# Substitutions in an antibody Fv against rat urinary protein 3

The target was urinary protein 3 from Rattus norvegicus, represented here by a small, cysteine-rich chain. The site consisted mostly of β-strands and their adjoining loops, with charged side chains lying close to aromatic and aliphatic ones. All structures and binding outcomes described here were computed, not measured.

Target sequence: LQCFRCISFDSTGFCYVGRHICQTYPDEICAWVVVTTRDGKFVYGNQSCAECNATTVEHGSLIVSTNCCSATPFCNMVHR

Starting Fv: VH: QVQLQESGPGLVKPSETLSLTCTVSGFSVSNQFLHWVRQAPGKGLEWLGVIFGEDDTEYNTPFTSRLTISVDTSKNQFSLKLSSVTAADTAVYYCARERSPALAHWGQGTLVTVSS VL: EIVLTQSPDFQSVTPKEKVTITCRASQSVLLALHWYQQKPDQSPKLLIKHAFTLVSGIPSRFSGSGSGTDFTLTINSLEAEDAATYYCQQSNSYPWTFGQGTKLEIK

Predicted structure:
């Protein structure tokens, strides 16, 4: 499964660090993560090929939401 | 299952080229982020560079003129060449596979000594 | 280039105690900060990715925290096998960089 790979993307979904594709291993699917403040302000996100379980975790003042998909190649497209 | 193993000469003369190969199993070198990291005796870890595919590379700044990382998909290997070596290049060299964004799988490392 | 500075460089520790190691980045790395353990004559082993995510198979006594420039690795109840050197590493920008390392020894 091919996925988007991005180390950091902005609130519009533009990858400003590490834009690439990746190929999943047998235990991976497409993933994307969104980090916000507690009051909902966007901080950054990332995309990857990963072992992925959908979660929402509070970490200090940040909310880290992990999202997973596997239905189609590049399903981890963000903000479009 | 996933394994990486470095191989190459343990001794290299100054001014010559250090050449190492990483042989992998449990995954294909195609479409992977593949890294080299080194560690001088008694010192910390130093990231050398990464390759994706055949020619998409990033090298650490001090090495941009001396370092080449390449992939051989037919042998399921990737390699490192470091030219014009000095005693300062004596280190344990590790190959590593990225499981984005971190280095999840490492070889056992191979010591390369640069000495007359 | 982003410089990572760890503290302390060395610590002699007693089993069962809580140990805290810090990593300070010269500029923000967001959550792109990872922790590795290296025992003598062994390759590094990934413990924690993305500041706080424990890698599968790593004991739950290890935890990470922080964001931006200040990060902490914690071992809540030290085991003798945890005697090792610990490195932080950032992946927010190339070149990727490691901290200088923190060596833990058993008293």
């Amino acid at each position: 499964l091919q996925c988007f790979r991005c180390i950091s993307f902005d609130s519009t979904g533009f990858c400003y660090v590490g834009r690439h594709i990746c190929q999943t291993y047998p235990d991976e699917i497409c993933a994307w993560v969104v980090v916000t403040t507690r009051d909902g302000k966007f901080v950054y996100g990332n995309q990857s090929c990963a072992e992925c379980n959908a979660t929402t975790v509070e970490h200090g003042s940040l909310i880290v939401s992990t999202n997973c998909c596997s239905a189609t190649p590049f399903c981890n497209m963000v903000h479009r | 299952q996933v394994q990486l193993q470095e191989s190459g000469p343990g001794l290299v003369k100054p001014s010559e080229t250090l050449s190492l190969t990483c042989t992998v199993s449990g995954f294909s070198v195609s479409n992977q982020f593949l890294h080299w990291v080194r560690q001088a005796p008694g010192k910390g870890l130093e990231w050398l560079g990464v390759i994706f595919g055949e020619d998409d590379t990033e090298y650490n700044t001090p090495f941009t003129s001396r370092l080449t990382i390449s992939v051989d998909t037919s042998k399921n290997q990737f390699s490192l060449k470091l030219s014009s070596v000095t005693a300062a290049d004596t280190a344990v060299y590790y190959c590593a596979r990225e499981r984005s964004p971190a280095l999840a799988h490492w070889g056992q490392g191979t010591l390369v000594t640069v000495s007359s | 280039e982003i410089v990572l500075t760890q503290s302390p460089d060395f610590q002699s520790v007693t089993p069962k105690e809580k140990v805290t190691i810090t990593c300070r980045a010269s500029q923000s790395v967001l959550l792109a900060l990872h922790w590795y353990q290296q025992k003598p004559d062994q390759s590094p082993k990934l413990l924690i990715k993305h500041a706080f995510t424990l890698v599968s198979g790593i004991p739950s006594r290890f935890s990470g925290s922080g964001s931006g420039t200040d990060f902490t690795l914690t071992i809540n109840s030290l085991e003798a096998e945890d005697a090792a050197t610990y490195y932080c590493q950032q992946s927010n920008s190339y070149p990727w960089t490691f901290g200088q390392g923190t060596k833990l020894e058993i008293k």

Antibody residues carry H: for the heavy chain or L: for the light chain, and target residues have no prefix. Numbering runs sequentially along each chain.

In the starting model, H:E98 formed a salt bridge with R5, and H:R99 paired with D27 and E28. H:F33, H:F52 and H:D56 gathered around H20, while H:F27 and H:R97 met Y25. In the light chain, L:L30 and L:L31 lay against Y44, L:F52 covered H59 and V64, and L:N92 hydrogen-bonded to S8.

## Design 1: L:A32→H

L:A32→H, in CDR-L1, gave a large predicted gain over the start and became the running best. The alanine had only grazed Y44. Histidine rested against I7 and Y44 and hydrogen-bonded to S8 and the I7 backbone. Its polar ring probably filled unused space while satisfying nearby polar groups, outweighing the loss of the L:L31 backbone bond to Y44.

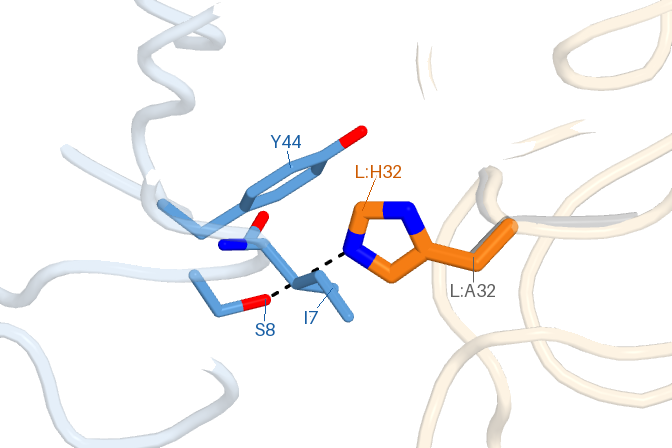
L:A32→H with the old side chain in gray, the new one in orange, and target residues I7, S8 and Y44 in blue. Throughout, dashed lines are the polar contacts of just the one model drawn; a bond that most other predictions lack is treated as absent in the text.

## Design 2: L:N92→L

With L:N92→L in CDR-L3, the design underperformed the running best in silico. The asparagine by now only brushed I7, S8 and V17, and leucine did the same. Farther off, H:F52 lost I21 and the H:G26 backbone gained a bond to Y25. The local contacts did not explain the loss.

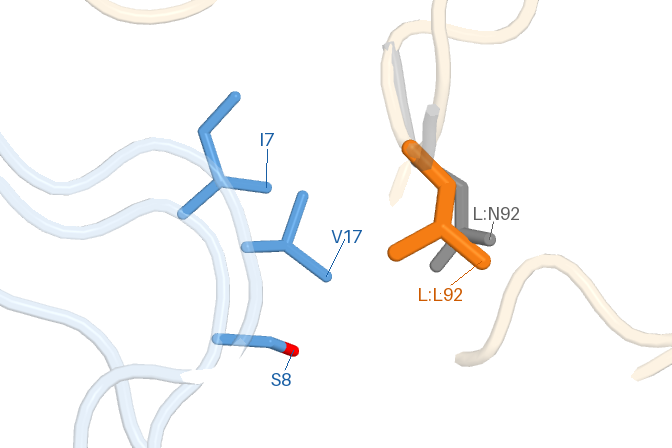
L:N92→L beside target residues I7, S8 and V17.

## Design 3: H:F33→S/H:P101→Y/L:N92→F

The combination H:F33→S/H:P101→Y/L:N92→F brought a predicted loss. Where proline had made no lasting contact, tyrosine reached R5, I7 and S48 and bonded to the backbone of C6 and Q47. Serine exchanged the ring contacts with R5 and H20 for a backbone bond to Y25, and L:F92 met V17. However, L:L31 came away from V35 and Y44, so the new contacts may have come at the light chain's expense.

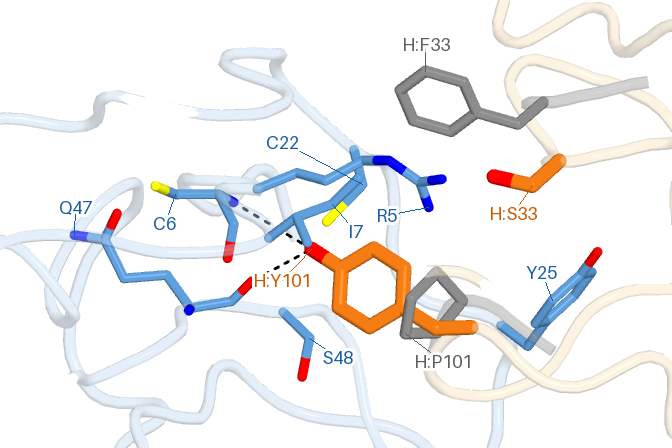
H:P101→Y and H:F33→S with target residues R5, C6, I7, C22, Y25, Q47 and S48.

## Design 4: H:P101→L

H:P101→L, in CDR-H3, underperformed in silico. Leucine added contacts with R5, I7 and N46, and the CDR-H1 backbone gained bonds to Y25. Nearby, though, H:R99 lost its salt bridge to D27 and its packing against E28. Perhaps the loop could not seat both the leucine and the arginine well.

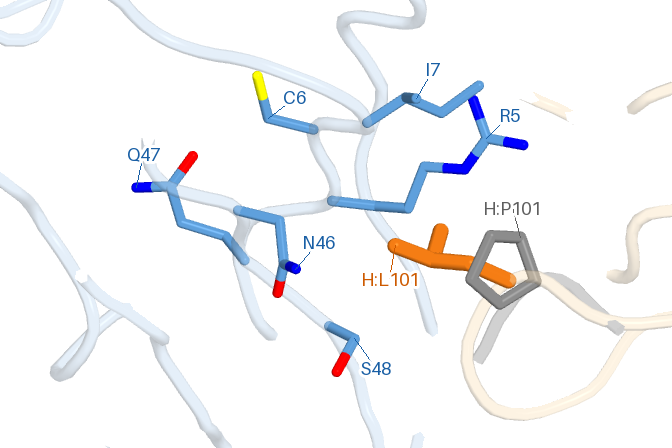
H:P101→L among target residues R5, C6, I7, N46, Q47 and S48.

## Design 5: H:R99→S

H:R99→S left the prediction essentially unchanged and was not kept. Salt bridges to D27, E28 and E51 gave way to a hydrogen bond with E28, while H:N31 and H:Q32 gained bonds to the Q23 backbone. These may have compensated, or the salt bridges may have been worth little after the cost of desolvating the charges.

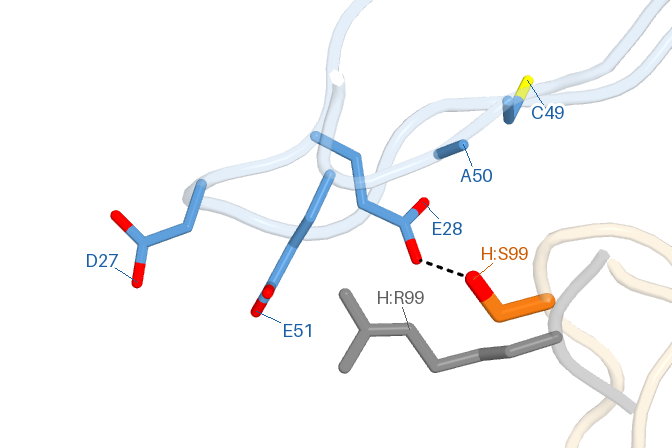
H:R99→S near target residues D27, E28, C49, A50 and E51.

## Design 6: H:N31→Q/H:Q32→S/L:N92→L

Together, H:N31→Q/H:Q32→S/L:N92→L matched the running best in silico without replacing it. H:Q31 made fuller contact with Q23, H:S32 preserved the hydrogen bond to Y25 but not the packing, and L:L92 stayed peripheral. CDR-H3 gained contacts with S48 and I7 as L:H32 lost its bond to S8, so the changes may have offset one another.

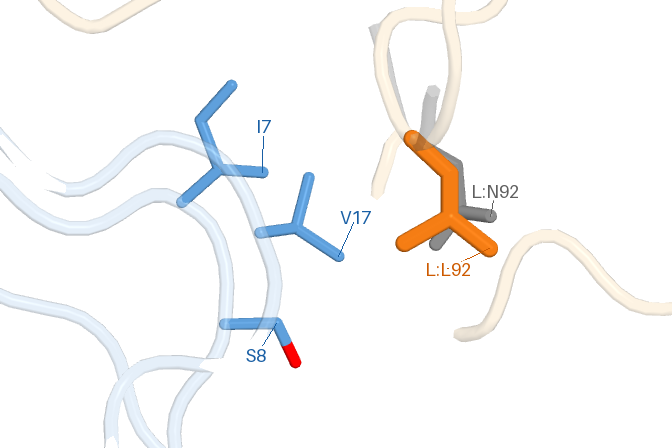
L:N92→L with target residues I7, S8 and V17.

## Design 7: H:F52→L/H:E98→Y/H:R99→N

A large predicted loss followed H:F52→L/H:E98→Y/H:R99→N. Tyrosine lay against R5 but could not replace the glutamate's salt bridge, and asparagine only skimmed E28 and C49 where arginine had paired with the acidic patch. Leucine kept H20 but lost I21. Removing the charge opposite R5 was a plausible cause, although that substitution was never tested alone.

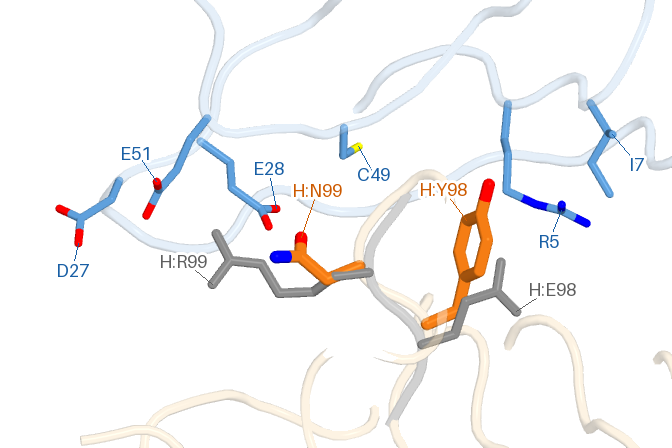
H:R99→N and H:E98→Y with target residues R5, I7, D27, E28, C49 and E51.

## Design 8: H:F33→S/H:R99→S/L:N92→M

The design carrying H:F33→S/H:R99→S/L:N92→M underperformed in silico. H:S33 lost H20 and scarcely reached R5, H:S99 bonded to E28 in place of the salt bridges, and methionine just brushed V17. H:D56 also lost its bond to H20. Since H:R99→S alone had been neutral, the cost probably lay in the other substitutions or in the combination.

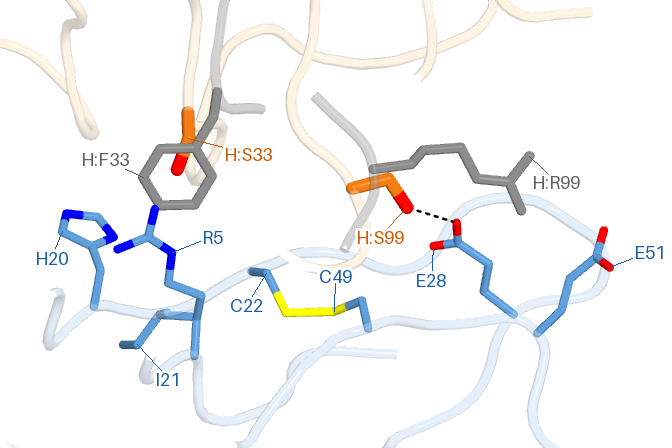
H:R99→S and H:F33→S with target residues R5, H20, I21, C22, E28, C49 and E51.

## Design 9: L:N92→H

L:N92→H produced a predicted loss. Of the asparagine's faint contacts with I7, S8 and V17, histidine retained only the last. In the heavy chain, H:R97 loosened on Y25 and H:R99 on D27 and E28, suggesting an indirect effect on how the Fv sat.

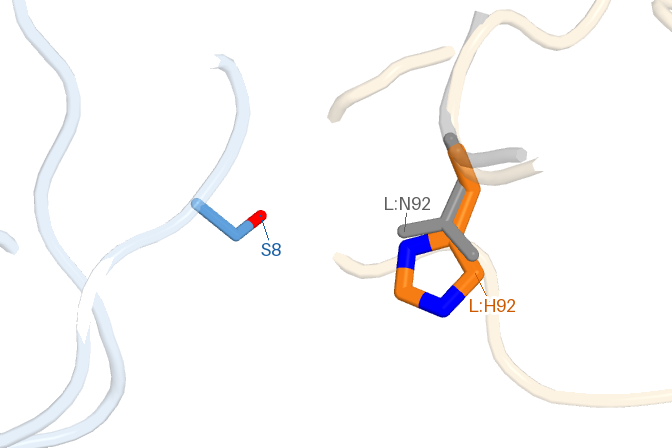
L:N92→H next to target residue S8.

## Design 10: H:F27→W

H:F27→W, in CDR-H1, made no appreciable difference in silico and was not carried forward. Phenylalanine had only glanced off Y25, whereas tryptophan spread across T24, Y25 and P26. Covering more of this loop apparently added little.

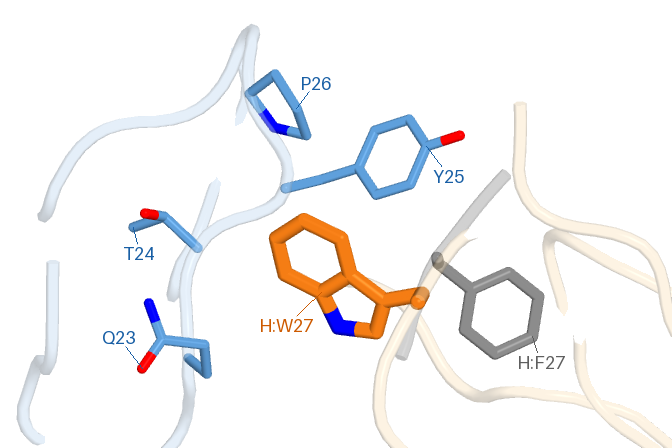
H:F27→W alongside target residues Q23, T24, Y25 and P26.

## Design 11: H:F27→M/H:D56→L/L:W96→D

H:F27→M/H:D56→L/L:W96→D came out level in the predictions, so the running best stood. Methionine settled against Y25, and leucine replaced the aspartate's hydrogen bond to H20 with nonpolar contact. Neither tryptophan nor aspartate at L:96 engaged the target consistently. H20 seemed to tolerate either kind of partner at H:56.

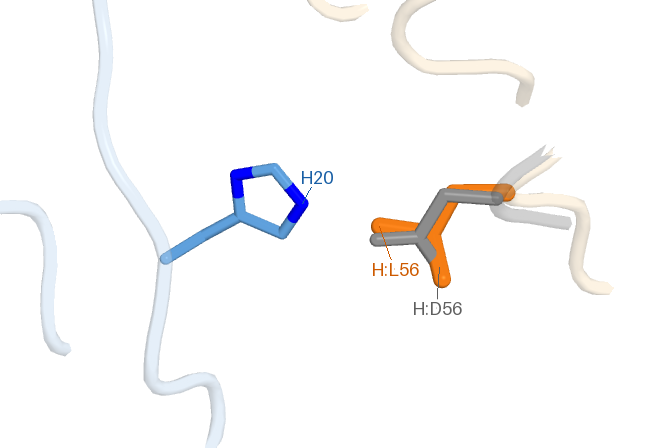
H:D56→L beside target residue H20.

## Design 12: L:F52→L

In CDR-L2, L:F52→L led to a predicted loss. Phenylalanine had spanned H59 and V64, but leucine reached only H59. The broad, flat ring probably suited this strand surface better than a shorter, branched side chain.

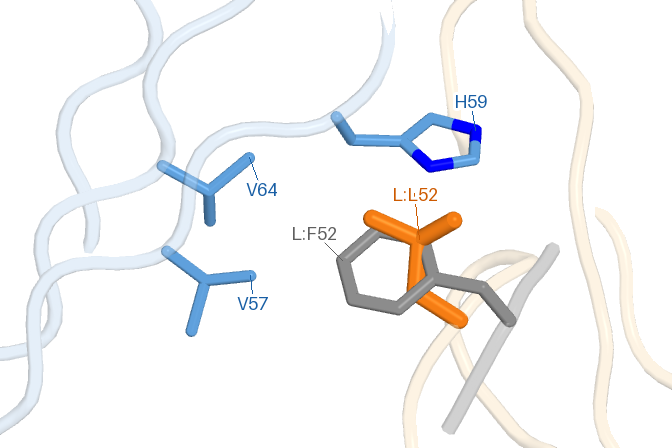
L:F52→L with target residues V57, H59 and V64.

## Design 13: H:F52→L/H:R99→S/H:P101→L

H:F52→L/H:R99→S/H:P101→L outperformed the running best in silico, and all three substitutions were carried forward. H:L101 nestled against R5, I7, N46 and S48, which proline had not engaged. H:S99 bonded to E28, H:L52 held H20 while giving up I21, and H:N31 and H:Q32 bonded to the Q23 backbone.

Alone, H:P101→L had been unfavorable and H:R99→S neutral. One reading is that shortening H:99 let the loop seat the leucine without straining an arginine's contacts, though this design could not exclude a contribution from H:F52→L.

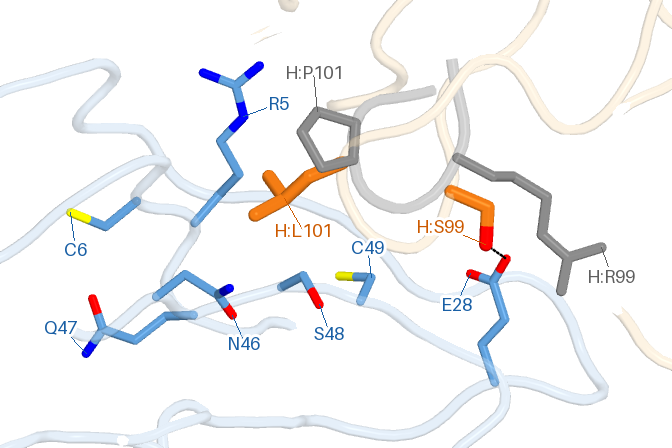
H:R99→S and H:P101→L with target residues R5, C6, E28, N46, Q47, S48 and C49.

## Design 14: H:L52→H/H:S100→T/L:W96→Y

Against the new running best, H:L52→H/H:S100→T/L:W96→Y showed a predicted loss. Histidine added hydrogen bonds to H20 and the I21 backbone, threonine kept the backbone bond to C49 and reached A50, and tyrosine bonded to R5, which tryptophan had only grazed. L:L31 lost Y44. The new bonds may not have repaid the burial of polar groups, but no single substitution could be blamed.

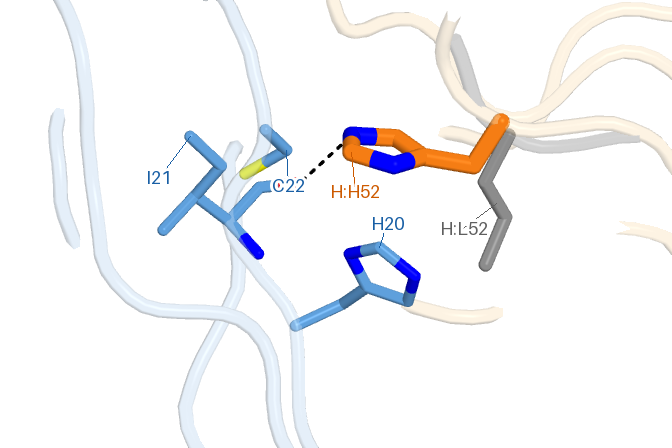
H:L52→H near target residues H20, I21 and C22.

## Design 15: H:F33→S

On its own, H:F33→S gave a slight predicted gain and became the running best. Phenylalanine had contacted R5, H20, I21 and C22, whereas serine hardly reached R5. In exchange, H:L52 met R5 and H:R97 bonded to the Q23 backbone, so removing the ring may have let its neighbors settle. Designs 3 and 8 had carried this serine with different companions and without H:L101.

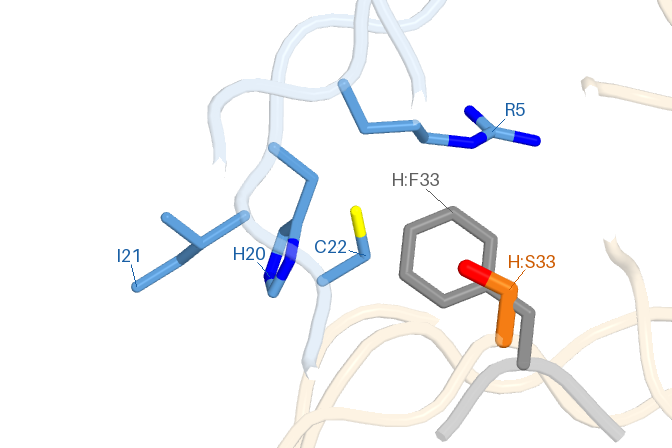
H:F33→S with target residues R5, H20, I21 and C22.

## Design 16: H:L52→F

The reversion H:L52→F was neutral in silico, and leucine stayed. Both side chains lay against R5 and H20. The backbone bond from H:52 to H20 disappeared, while H:D56 gained a bond to that residue. Either hydrophobic side chain seemed adequate, pointing to the CDR-H3 pair as the likelier source of the gain in design 13.

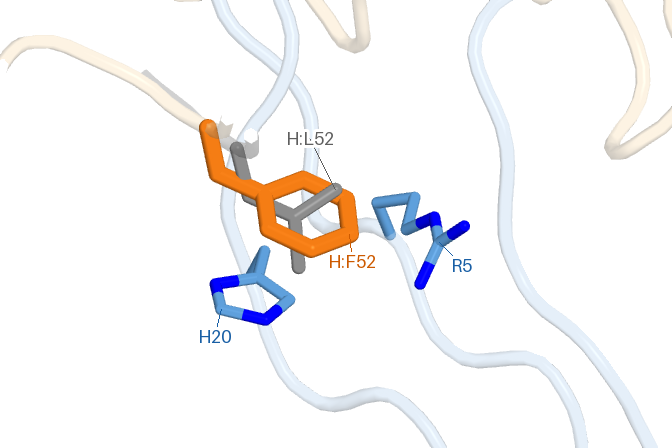
H:L52→F beside target residues R5 and H20.

## Design 17: H:N31→G/L:N92→L/L:Y94→S

H:N31→G/L:N92→L/L:Y94→S yielded neither a predicted gain nor a loss and was not kept. Glycine preserved the main-chain bond to Q23, which needs no side chain, and L:L92 remained at the margin. L:S94 gave up the tyrosine's bond to R5, and L:H32 lost its bond to S8, suggesting that neither was essential here.

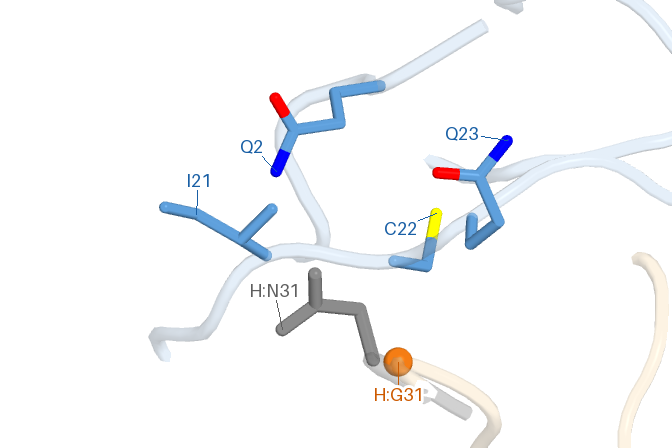
H:N31→G with target residues Q2, I21, C22 and Q23.

## The resulting Fv and its interface

The overall best was design 15, which carried H:F33→S/H:F52→L/H:R99→S/H:P101→L/L:A32→H. It outperformed the start by a wide margin in silico, and its interface was modelled with confidence.

Its sequence: VH: QVQLQESGPGLVKPSETLSLTCTVSGFSVSNQSLHWVRQAPGKGLEWLGVILGEDDTEYNTPFTSRLTISVDTSKNQFSLKLSSVTAADTAVYYCARESSLALAHWGQGTLVTVSS VL: EIVLTQSPDFQSVTPKEKVTITCRASQSVLLHLHWYQQKPDQSPKLLIKHAFTLVSGIPSRFSGSGSGTDFTLTINSLEAEDAATYYCQQSNSYPWTFGQGTKLEIK

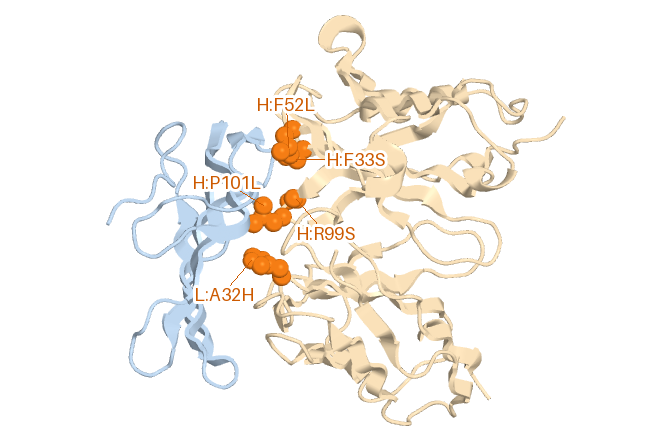
The whole complex, with the target in pale blue, the Fv in pale orange, and side chains that differ from the start as orange spheres.

In the light chain, the predictions favored rings lying against the target's strands. Histidine at L:32, packing and hydrogen-bonding among I7, S8 and Y44, gave the clearest gain. Phenylalanine was preferred to leucine at L:52, over H59 and V64. The leucines at L:30 and L:31 covered Y44, V35 and L62, though they were never varied.

In the heavy chain, the predictions favored leucine at H:101, against R5, I7, N46 and S48, when accompanied by a small serine at H:99. In that setting serine was slightly preferred at H:33, and either leucine or phenylalanine served at H:52. The best design also kept glutamate at H:98 opposite R5, along with hydrogen bonds to the backbone of Q23 and C49.

The predictions argued against enlarging H:101 while H:R99 remained, against replacing L:N92, which never accompanied a gain, and, less directly, against removing the charge at H:98. Extra bulk over Y25 and salt bridges from H:99 brought no predicted advantage. Added contact appeared to help only when the neighboring residues could accommodate it.